# A nanobody interface with an ATP synthase delta/epsilon domain protein

## The starting interface

The starting design is a nanobody that rests its three complementarity-determining regions (CDRs) and part of its framework against strands and loops of its target, an ATP synthase F1 complex delta/epsilon subunit N-terminal domain-containing protein from the PVC group. All structures and binding outcomes here are computed, not measured.

Target sequence: MRRCTRSWRKARDPAANKERGRRSRLKVTILNPKHVLYEGEARSVFLPGDLAEFELMDHHTPIVSLLRPGNVVVDWKTSIKIKRGMVKFSNNECMVLVEE

Starting nanobody: QVQLVETGGGLVQAGGSLRLSCVASGGAISRFLVGWFRQAPGKERDFVAGITASGGRTYYQDSVKGRFTISRDNAKNTVYLQMNSLKPEDTAVYYCKAFLSSYDEDDDYSYVWGRGTLVTVSS

Predicted complex (target, then binder):
């Protein structure tokens, strides 16, 4: 018996080193009724959830949440101050609808 | 108005340590997502480390992970950046930024920056 371990040998995964250590991105769209406020890829989005702030990252579980007044913060760089809103995250896509 | 003042910068040899402080006034820092950023000469201001309002989660740029630690002391209205094993490439002006989470009709600010503190790491 040789070796069931052969099925996970590193040499059999030629793509393993391409993405090693690199964090995947999620698609982010932030809208108000008139305009697209943000559209692009990001590694993280902070959202002012109704109970507490929370972060969405690559492969977060699906969620729909209402948003309190606060900031939507994309990649620790772009900040959009909102009065209220909602977020839907699924399939690595983050859609945020806001009132500013 | 919330204001932020950074202190603790200075000249240090490679391998040394410094602790930066970001002291808030005009509001409770415990309510805000806070980040440290740095700007080397001729470069854009880059993210270094961040901490949630609750203090339960921290975030680091890859190049500083394991060497820098962000923390907060809400009783002192302060966020710290402990910098260990400093390298010449860490030389920069360091800024803290608070993302204001409260909202009212007359508040136009969504974030505030501090004035910065210079860190110079010599070889």
């Amino acid at each position: 018996m040789r070796r069931c371990t052969r099925s996970w040998r590193k040499a059999r995964d030629p793509a393993a080193n391409k993405e090693r250590g690199r964090r995947s991105r999620l698609k982010v769209t932030i809208l108000n009724p008139k305009h697209v406020l943000y559209e692009g890829e990001a590694r993280s989005v902070f959202l002012p959830g109704d109970l507490a702030e929370f972060e969405l990252m690559d492969h977060h579980t699906p969620i729909v949440s209402l948003l309190r007044p606060g900031n939507v913060v994309v990649d620790w760089k772009t900040s959009i101050k909102i009065k209220r809103g909602m977020v839907k995250f699924s399939n690595n896509e983050c859609m945020v609808l806001v009132e500013e | 108005q919330v204001q932020l003042v950074e202190t603790g910068g200075g000249l240090v040899q490679a391998g040394g340590s410094l602790r930066l402080s970001c002291v808030a006034s005009g509001g409770a820092i415990s309510r805000f997502l806070v980040g440290w950023f740095r700007q080397a000469p001729g470069k854009e201001r880059d993210f270094v480390a961040g901490i949630t309002a609750s203090g339960g989660r921290t975030y680091y740029q890859d190049s500083v992970k394991g060497r820098f630690t962000i923390s907060r002391d809400n009783a002192k209205n302060t966020v710290y950046l402990q910098m260990n094993s400093l390298k010449p490439e860490d030389t920069a002006v360091y800024y803290c930024k608070a993302f204001l989470s409260s909202y009212d009709e007359d508040d136009d600010y969504s974030y505030v920056w501090g004035r910065g503190t210079l860190v110079t790491v010599s070889s």

Numbering is sequential along each chain and follows no antibody scheme. Binder Leu33, Phe37, Phe47, Tyr59 and Phe99 surround target Trp76, with Leu33 also touching target Phe46 and Val73. CDR3 extends across target Pro69, Asn71, Ser79, Lys81 and Lys83. Every replacement is in the binder, and each mutant is built from and compared with the parent sequence, the best design so far.

## CDR3 positions 97 to 101 and CDR2

With p.Phe99Gln in CDR3, predicted affinity falls. Phe99 lies against target Val73, Trp76 and Ser79, whereas the mutant cannot be placed reliably. A polar amide probably suits this largely hydrophobic patch poorly.

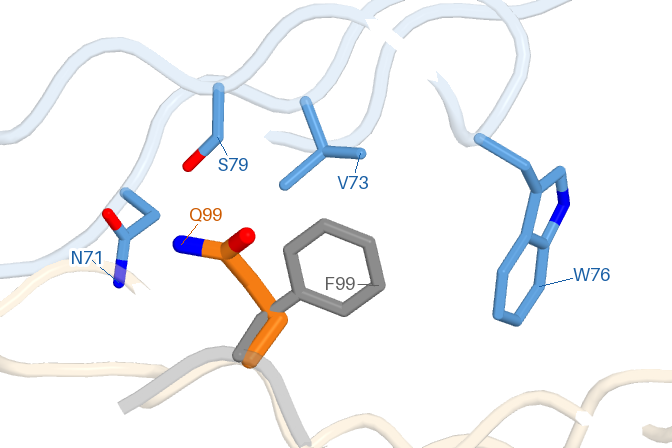
The p.Phe99Gln mutant is overlaid on the parent pose near target Val73 and Trp76, with the old side chain gray, the new orange and target residues blue. Only one of the repeated predictions is pictured each time, with dashes for its possible hydrogen bonds; a bond that most other predictions lack is treated as absent in the text.

Combining p.Lys97Trp and p.Leu100Ser in CDR3 makes the modelled interaction weaker. In the parent sequence, Lys97 grazes target Lys77 and the Leu100 backbone hydrogen-bonds to target Asn71. No dependable pose emerges, so the contacts cannot explain the decline.

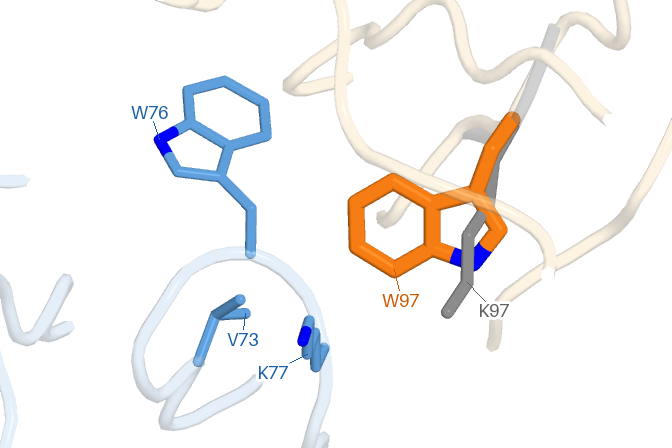
The p.Lys97Trp replacement is overlaid on the parent pose beside target Val73, Trp76 and Lys77.

When CDR3 receives p.Ser101Gln, computed binding goes up. Ser101 only brushes target residues 69 to 71; in a shifted pose, Gln101 reaches target Glu53 and forms a backbone-to-backbone hydrogen bond with target Asn71. Binder Thr52 and Ser102 gain contacts with target Phe46 and Arg68, respectively. The longer side chain appears to span a gap, and it is carried forward.

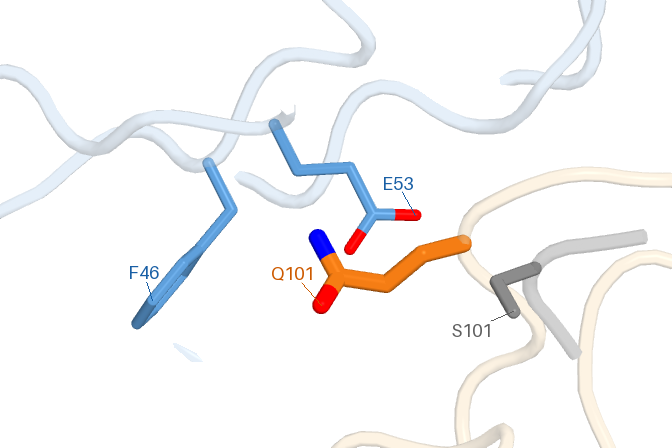
The p.Ser101Gln replacement appears near target Phe46 and Glu53, with the old binder overlaid on the new pose.

For p.Gly55Arg in CDR2 with p.Phe99Ile in CDR3, predicted affinity rises sharply. Neither residue at position 55 touches the target consistently. Ile99 keeps target Val73 but gives up Trp76 and Ser79, while binder Gln101 gains contact with target Phe46 and a hydrogen bond to the target Leu47 backbone. A more compact hydrophobic residue may let CDR3 settle, although neither replacement is tested alone. Both enter the parent sequence.

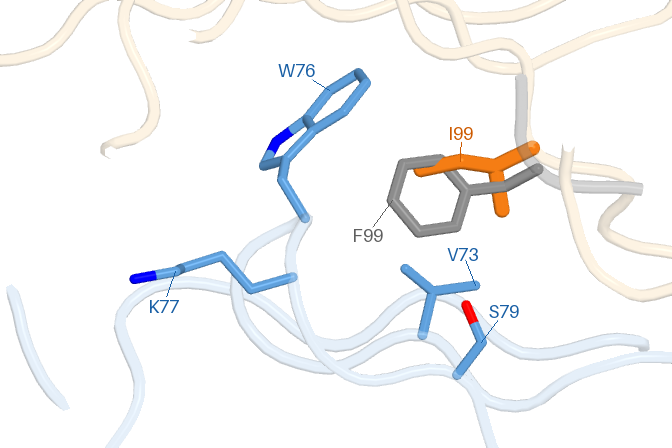
The p.Phe99Ile replacement is shown with target Val73, Trp76 and Ser79.

## CDR1 and neighbouring CDR3 contacts

The mutant carrying p.Leu33Phe in CDR1 with p.Ser102Tyr and p.Tyr103Val in CDR3 is strongly disfavored by the calculation. Phe33 exchanges target Val73 for Glu53. Tyr102 reaches target Pro48 and Ala52 but lacks serine's hydrogen bond to target Arg68, and Val103 loses tyrosine's hold on target Asn71. The added contacts apparently fail to offset those lost.

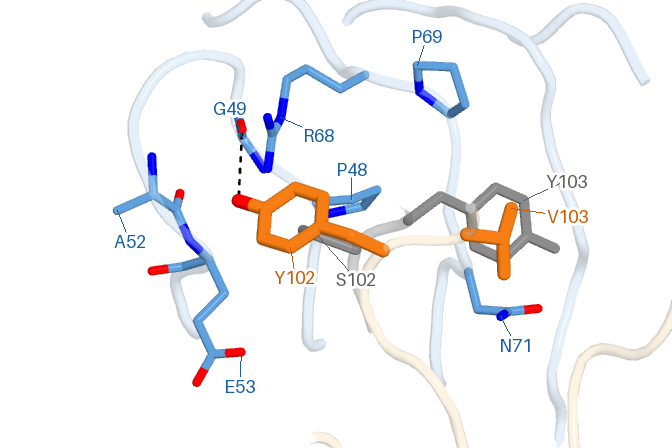
The p.Ser102Tyr and p.Tyr103Val replacements appear among target Pro48, Glu53, Arg68 and Asn71.

With only p.Leu33Phe and p.Tyr103Val, computed binding again goes down steeply. Keeping Ser102 therefore does not rescue the pair. The mutant's position is uncertain, but valine can supply neither the ring nor the hydroxyl of Tyr103, which lies along target Pro69, Gly70 and Asn71.

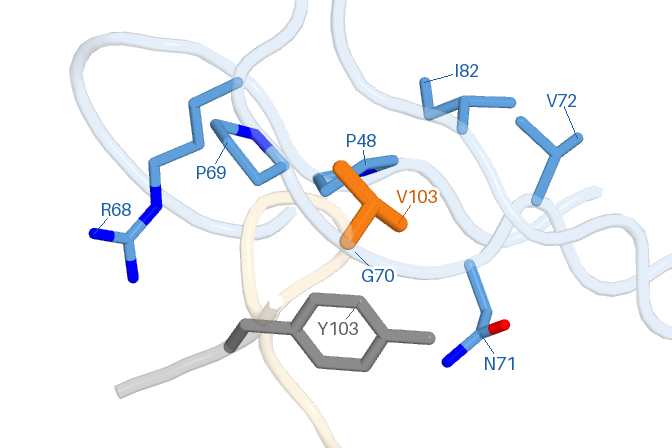
The p.Tyr103Val replacement is overlaid on the parent pose beside target Pro69, Gly70 and Asn71.

Pairing p.Val34Ser in CDR1 with p.Gln101Ser makes the modelled interaction much weaker. Val34 has little contact with target Trp76, whereas Gln101 hydrogen-bonds to the backbones of target Leu47 and Phe54. No reliable pose results. Lost reach at position 101 fits the earlier comparison, though Ser34 may also unsettle the nanobody core.

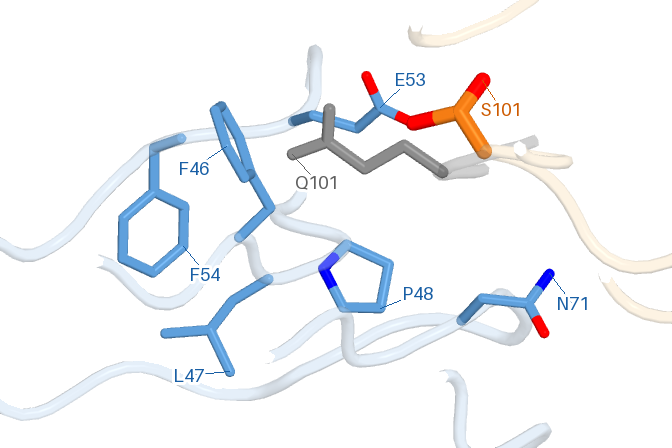
The p.Gln101Ser replacement is shown with target Phe46, Leu47, Glu53 and Phe54.

After p.Leu33Arg, p.Leu100Tyr and p.Tyr111Pro are introduced together, predicted affinity falls markedly. The binder moves, and Arg33 forms a salt bridge with target Glu53 but leaves target Val73. In CDR3, Tyr100 lacks the backbone hydrogen bond to target Asn71, and Pro111 scarcely reaches target Ser79. The new charge pair seems insufficient compensation.

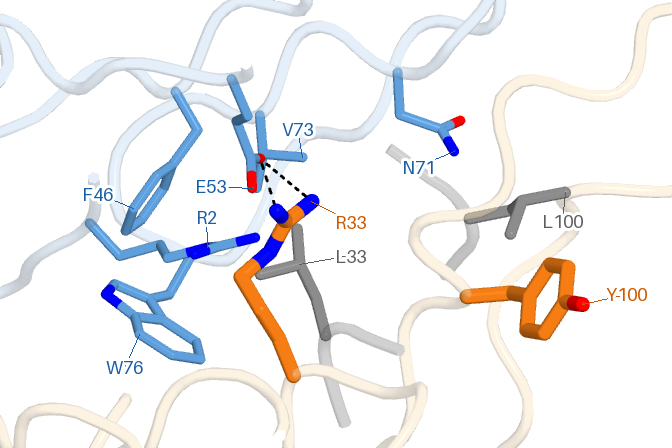
The p.Leu33Arg and p.Leu100Tyr replacements appear near target Phe46, Glu53, Asn71 and Trp76.

On its own, p.Leu33Phe is strongly disfavored by the calculation. Leucine fits among target Phe46, Val73 and Trp76, while the mutant has no well-defined pose. A rigid ring is probably too bulky here, which could account for much of the decline in both earlier Phe33 mutants.

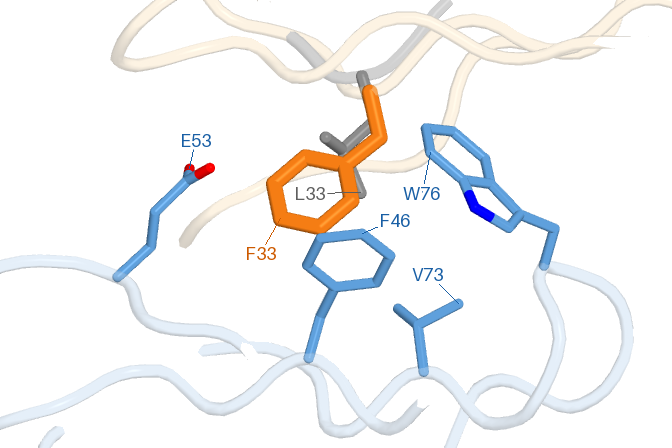
The p.Leu33Phe replacement is shown with target Phe46, Glu53, Val73 and Trp76.

## CDR2 and CDR3 positions 101 to 110

With p.Thr52Ser in CDR2 and p.Ser110Leu in CDR3, computed binding goes down substantially. Lacking threonine's methyl group, Ser52 largely loses target Phe46. Leu110 touches target Asn71 and Lys81 but cannot make serine's hydrogen bond to Asn71. Either loss could matter.

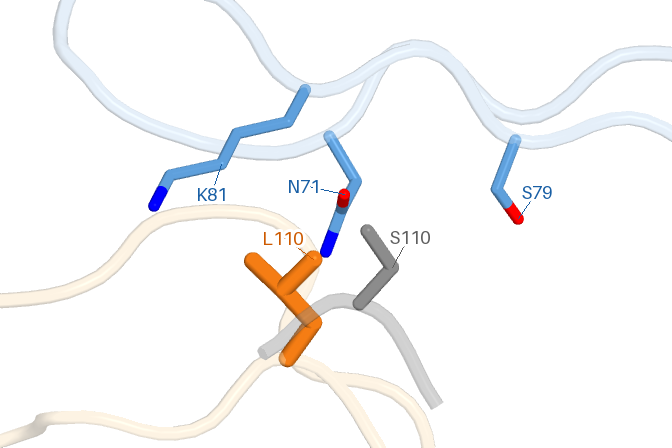
The p.Ser110Leu replacement appears beside target Asn71, Ser79 and Lys81.

The CDR3 pair p.Ser102Ala and p.Tyr109Asp leaves the modelled interaction far weaker. Ala102 loses the hydrogen bonds to target Glu53 and Arg68, and its backbone instead engages target Asn71 as the pose shifts. Tyr109 only skims that asparagine, and Asp109 has no lasting contact. The salt bridge from binder Arg57 to target Glu55 also disappears. The missing serine hydroxyl is a plausible cause, but is not isolated.

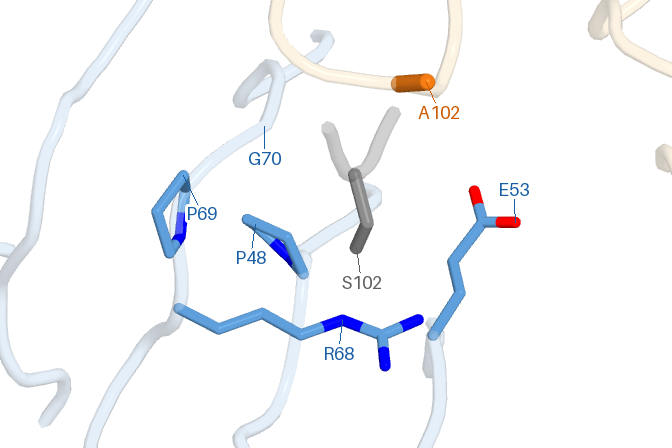
The p.Ser102Ala replacement is shown with target Pro48, Glu53 and Arg68.

For the mutant combining p.Thr52Trp, p.Gln101Met and p.Asp108Trp, predicted affinity rises. Trp52 keeps target Phe46 and adds Glu53 and Phe54. Met101 gives up glutamine's side-chain hydrogen bonds yet still contacts target Phe46 and Glu53. Where Asp108 hardly meets target Lys81, Trp108 covers Lys81, Ile82 and Lys83. The broad indole rings plausibly bury more surface, although individual contributions are unresolved. All three replacements join the parent sequence.

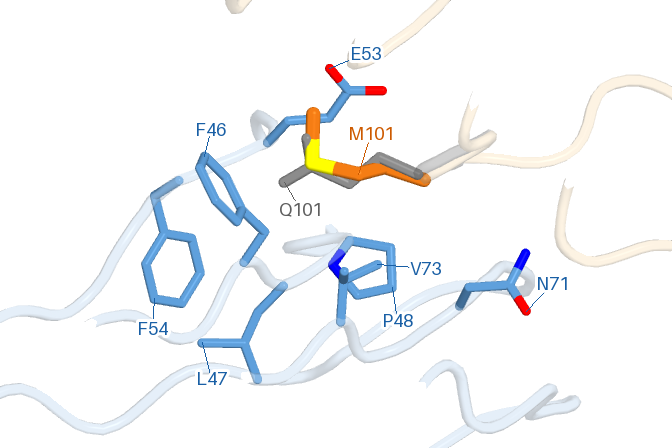
The p.Gln101Met replacement appears among target Phe46, Leu47, Glu53 and Asn71.

## Contacts around target Trp76 and Glu53

In this new background, p.Leu33Phe sends computed binding sharply down. Leu33 still sits among target Phe46, Val73 and Trp76, and the mutant again lacks a trustworthy pose. The apparent shape restriction thus persists.

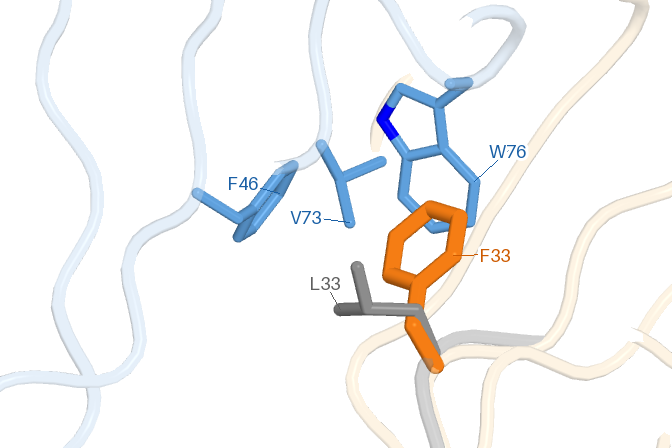
The p.Leu33Phe mutant is overlaid on the parent pose near target Phe46, Val73 and Trp76.

The CDR3 replacement p.Ser102Asp is heavily disfavored by the calculation. Ser102 hydrogen-bonds to target Glu53; Asp102 gains a salt bridge with target Arg68 but brings its negative charge close to that glutamate. Binder Tyr103 also loses hydrogen bonds to target Arg68, Pro69 and Asn71. Repulsion and loop disturbance probably outweigh the salt bridge.

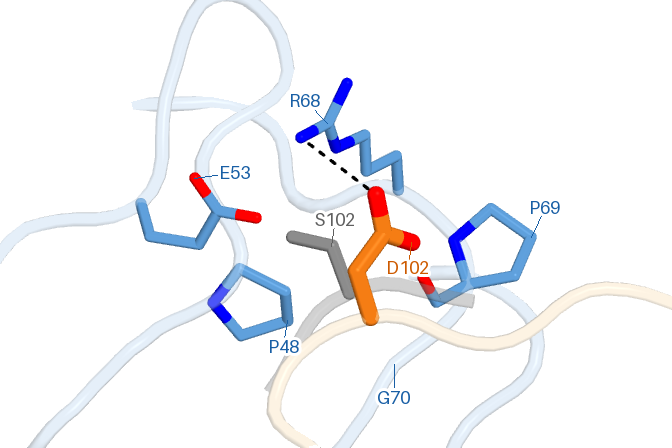
The p.Ser102Asp replacement is shown with target Glu53, Arg68 and Pro69.

With p.Ile99Val, the modelled interaction gets much weaker. Ile99 touches both target Val73 and Trp76 in this parent sequence, while Val99 meets target Asn71 in an altered pose. Binder Phe37 and Lys97 also lose target Trp76. Valine, one carbon smaller, seems unable to fill the site.

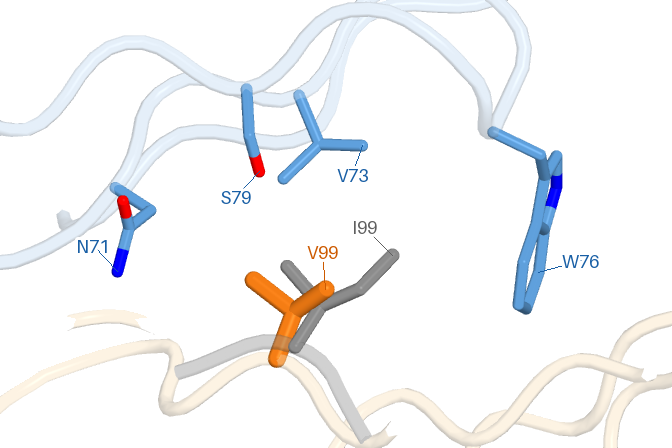
The p.Ile99Val replacement appears near target Asn71, Val73 and Trp76.

When p.Gly35Leu in CDR1 accompanies p.Tyr103Gln, predicted affinity falls steeply. Gly35 lies just within reach of target Trp76, and Tyr103 runs along target residues 68 to 71. The mutant cannot be positioned with confidence; crowding by leucine and loss of the aromatic ring are both possible explanations.

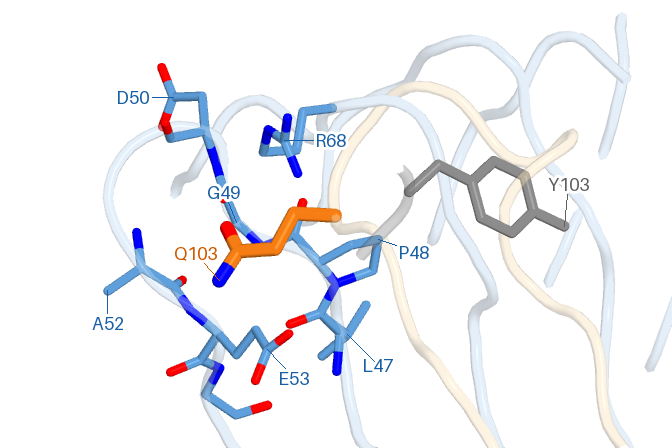
The p.Tyr103Gln replacement is overlaid on the parent pose with target Pro48, Glu53 and Arg68.

Together, p.Trp52Gly and p.Ser110Pro bring computed binding far down. Gly52 abandons target Phe46 and Phe54, and Pro110 loses the hydrogen bond to target Asn71. The backbones of binder Ala53 and Ser54 form new hydrogen bonds with target Glu53, apparently without making up the loss.

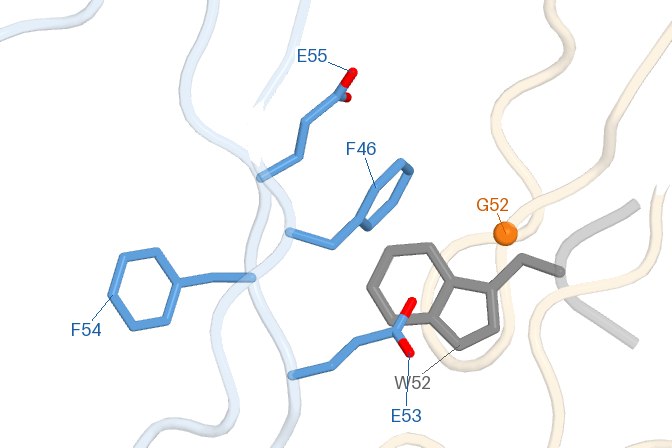
The p.Trp52Gly replacement is shown with target Phe46, Glu53 and Phe54.

## The complete interface

The best design carries p.Thr52Trp, p.Gly55Arg, p.Phe99Ile, p.Ser101Met and p.Asp108Trp. Its predicted affinity is far above that of the starting design, and its interface is modelled with confidence.

Final nanobody: QVQLVETGGGLVQAGGSLRLSCVASGGAISRFLVGWFRQAPGKERDFVAGIWASRGRTYYQDSVKGRFTISRDNAKNTVYLQMNSLKPEDTAVYYCKAILMSYDEDDWYSYVWGRGTLVTVSS

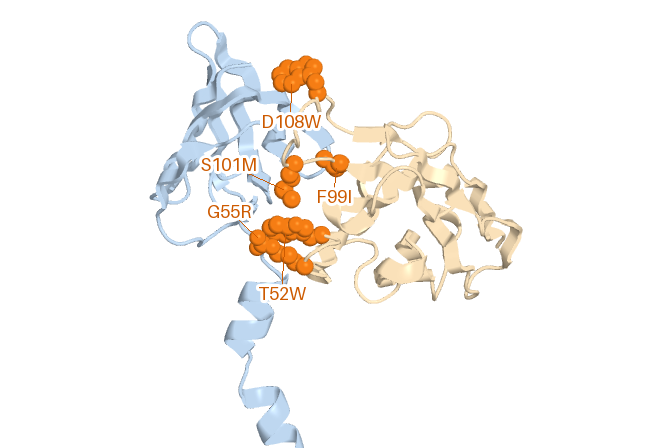
The final complex shows the target in pale blue, the binder in pale orange and side chains differing from the start as orange spheres.

At the hydrophobic patch of target Phe46, Val73 and Trp76, the predictions favor closely fitting aliphatic residues, binder Leu33 and Ile99, flanked by the aromatic Phe37, Phe47 and Tyr59. They favor a long side chain at binder position 101, glutamine or methionine, reaching toward target Glu53. Methionine is favored as part of a set with Trp52 over target Phe46 and Phe54 and Trp108 along target Lys81 to Lys83.

Around target Glu53, Arg68 and Asn71, the predictions favor keeping small, neutral hydrogen-bonding residues at binder positions 102 and 110 and tyrosine at 103, although the evidence for 103 and 110 comes only from combined replacements. They disfavor phenylalanine at 33, glutamine or valine at 99, and a negative charge at 102, even one that gains a salt bridge.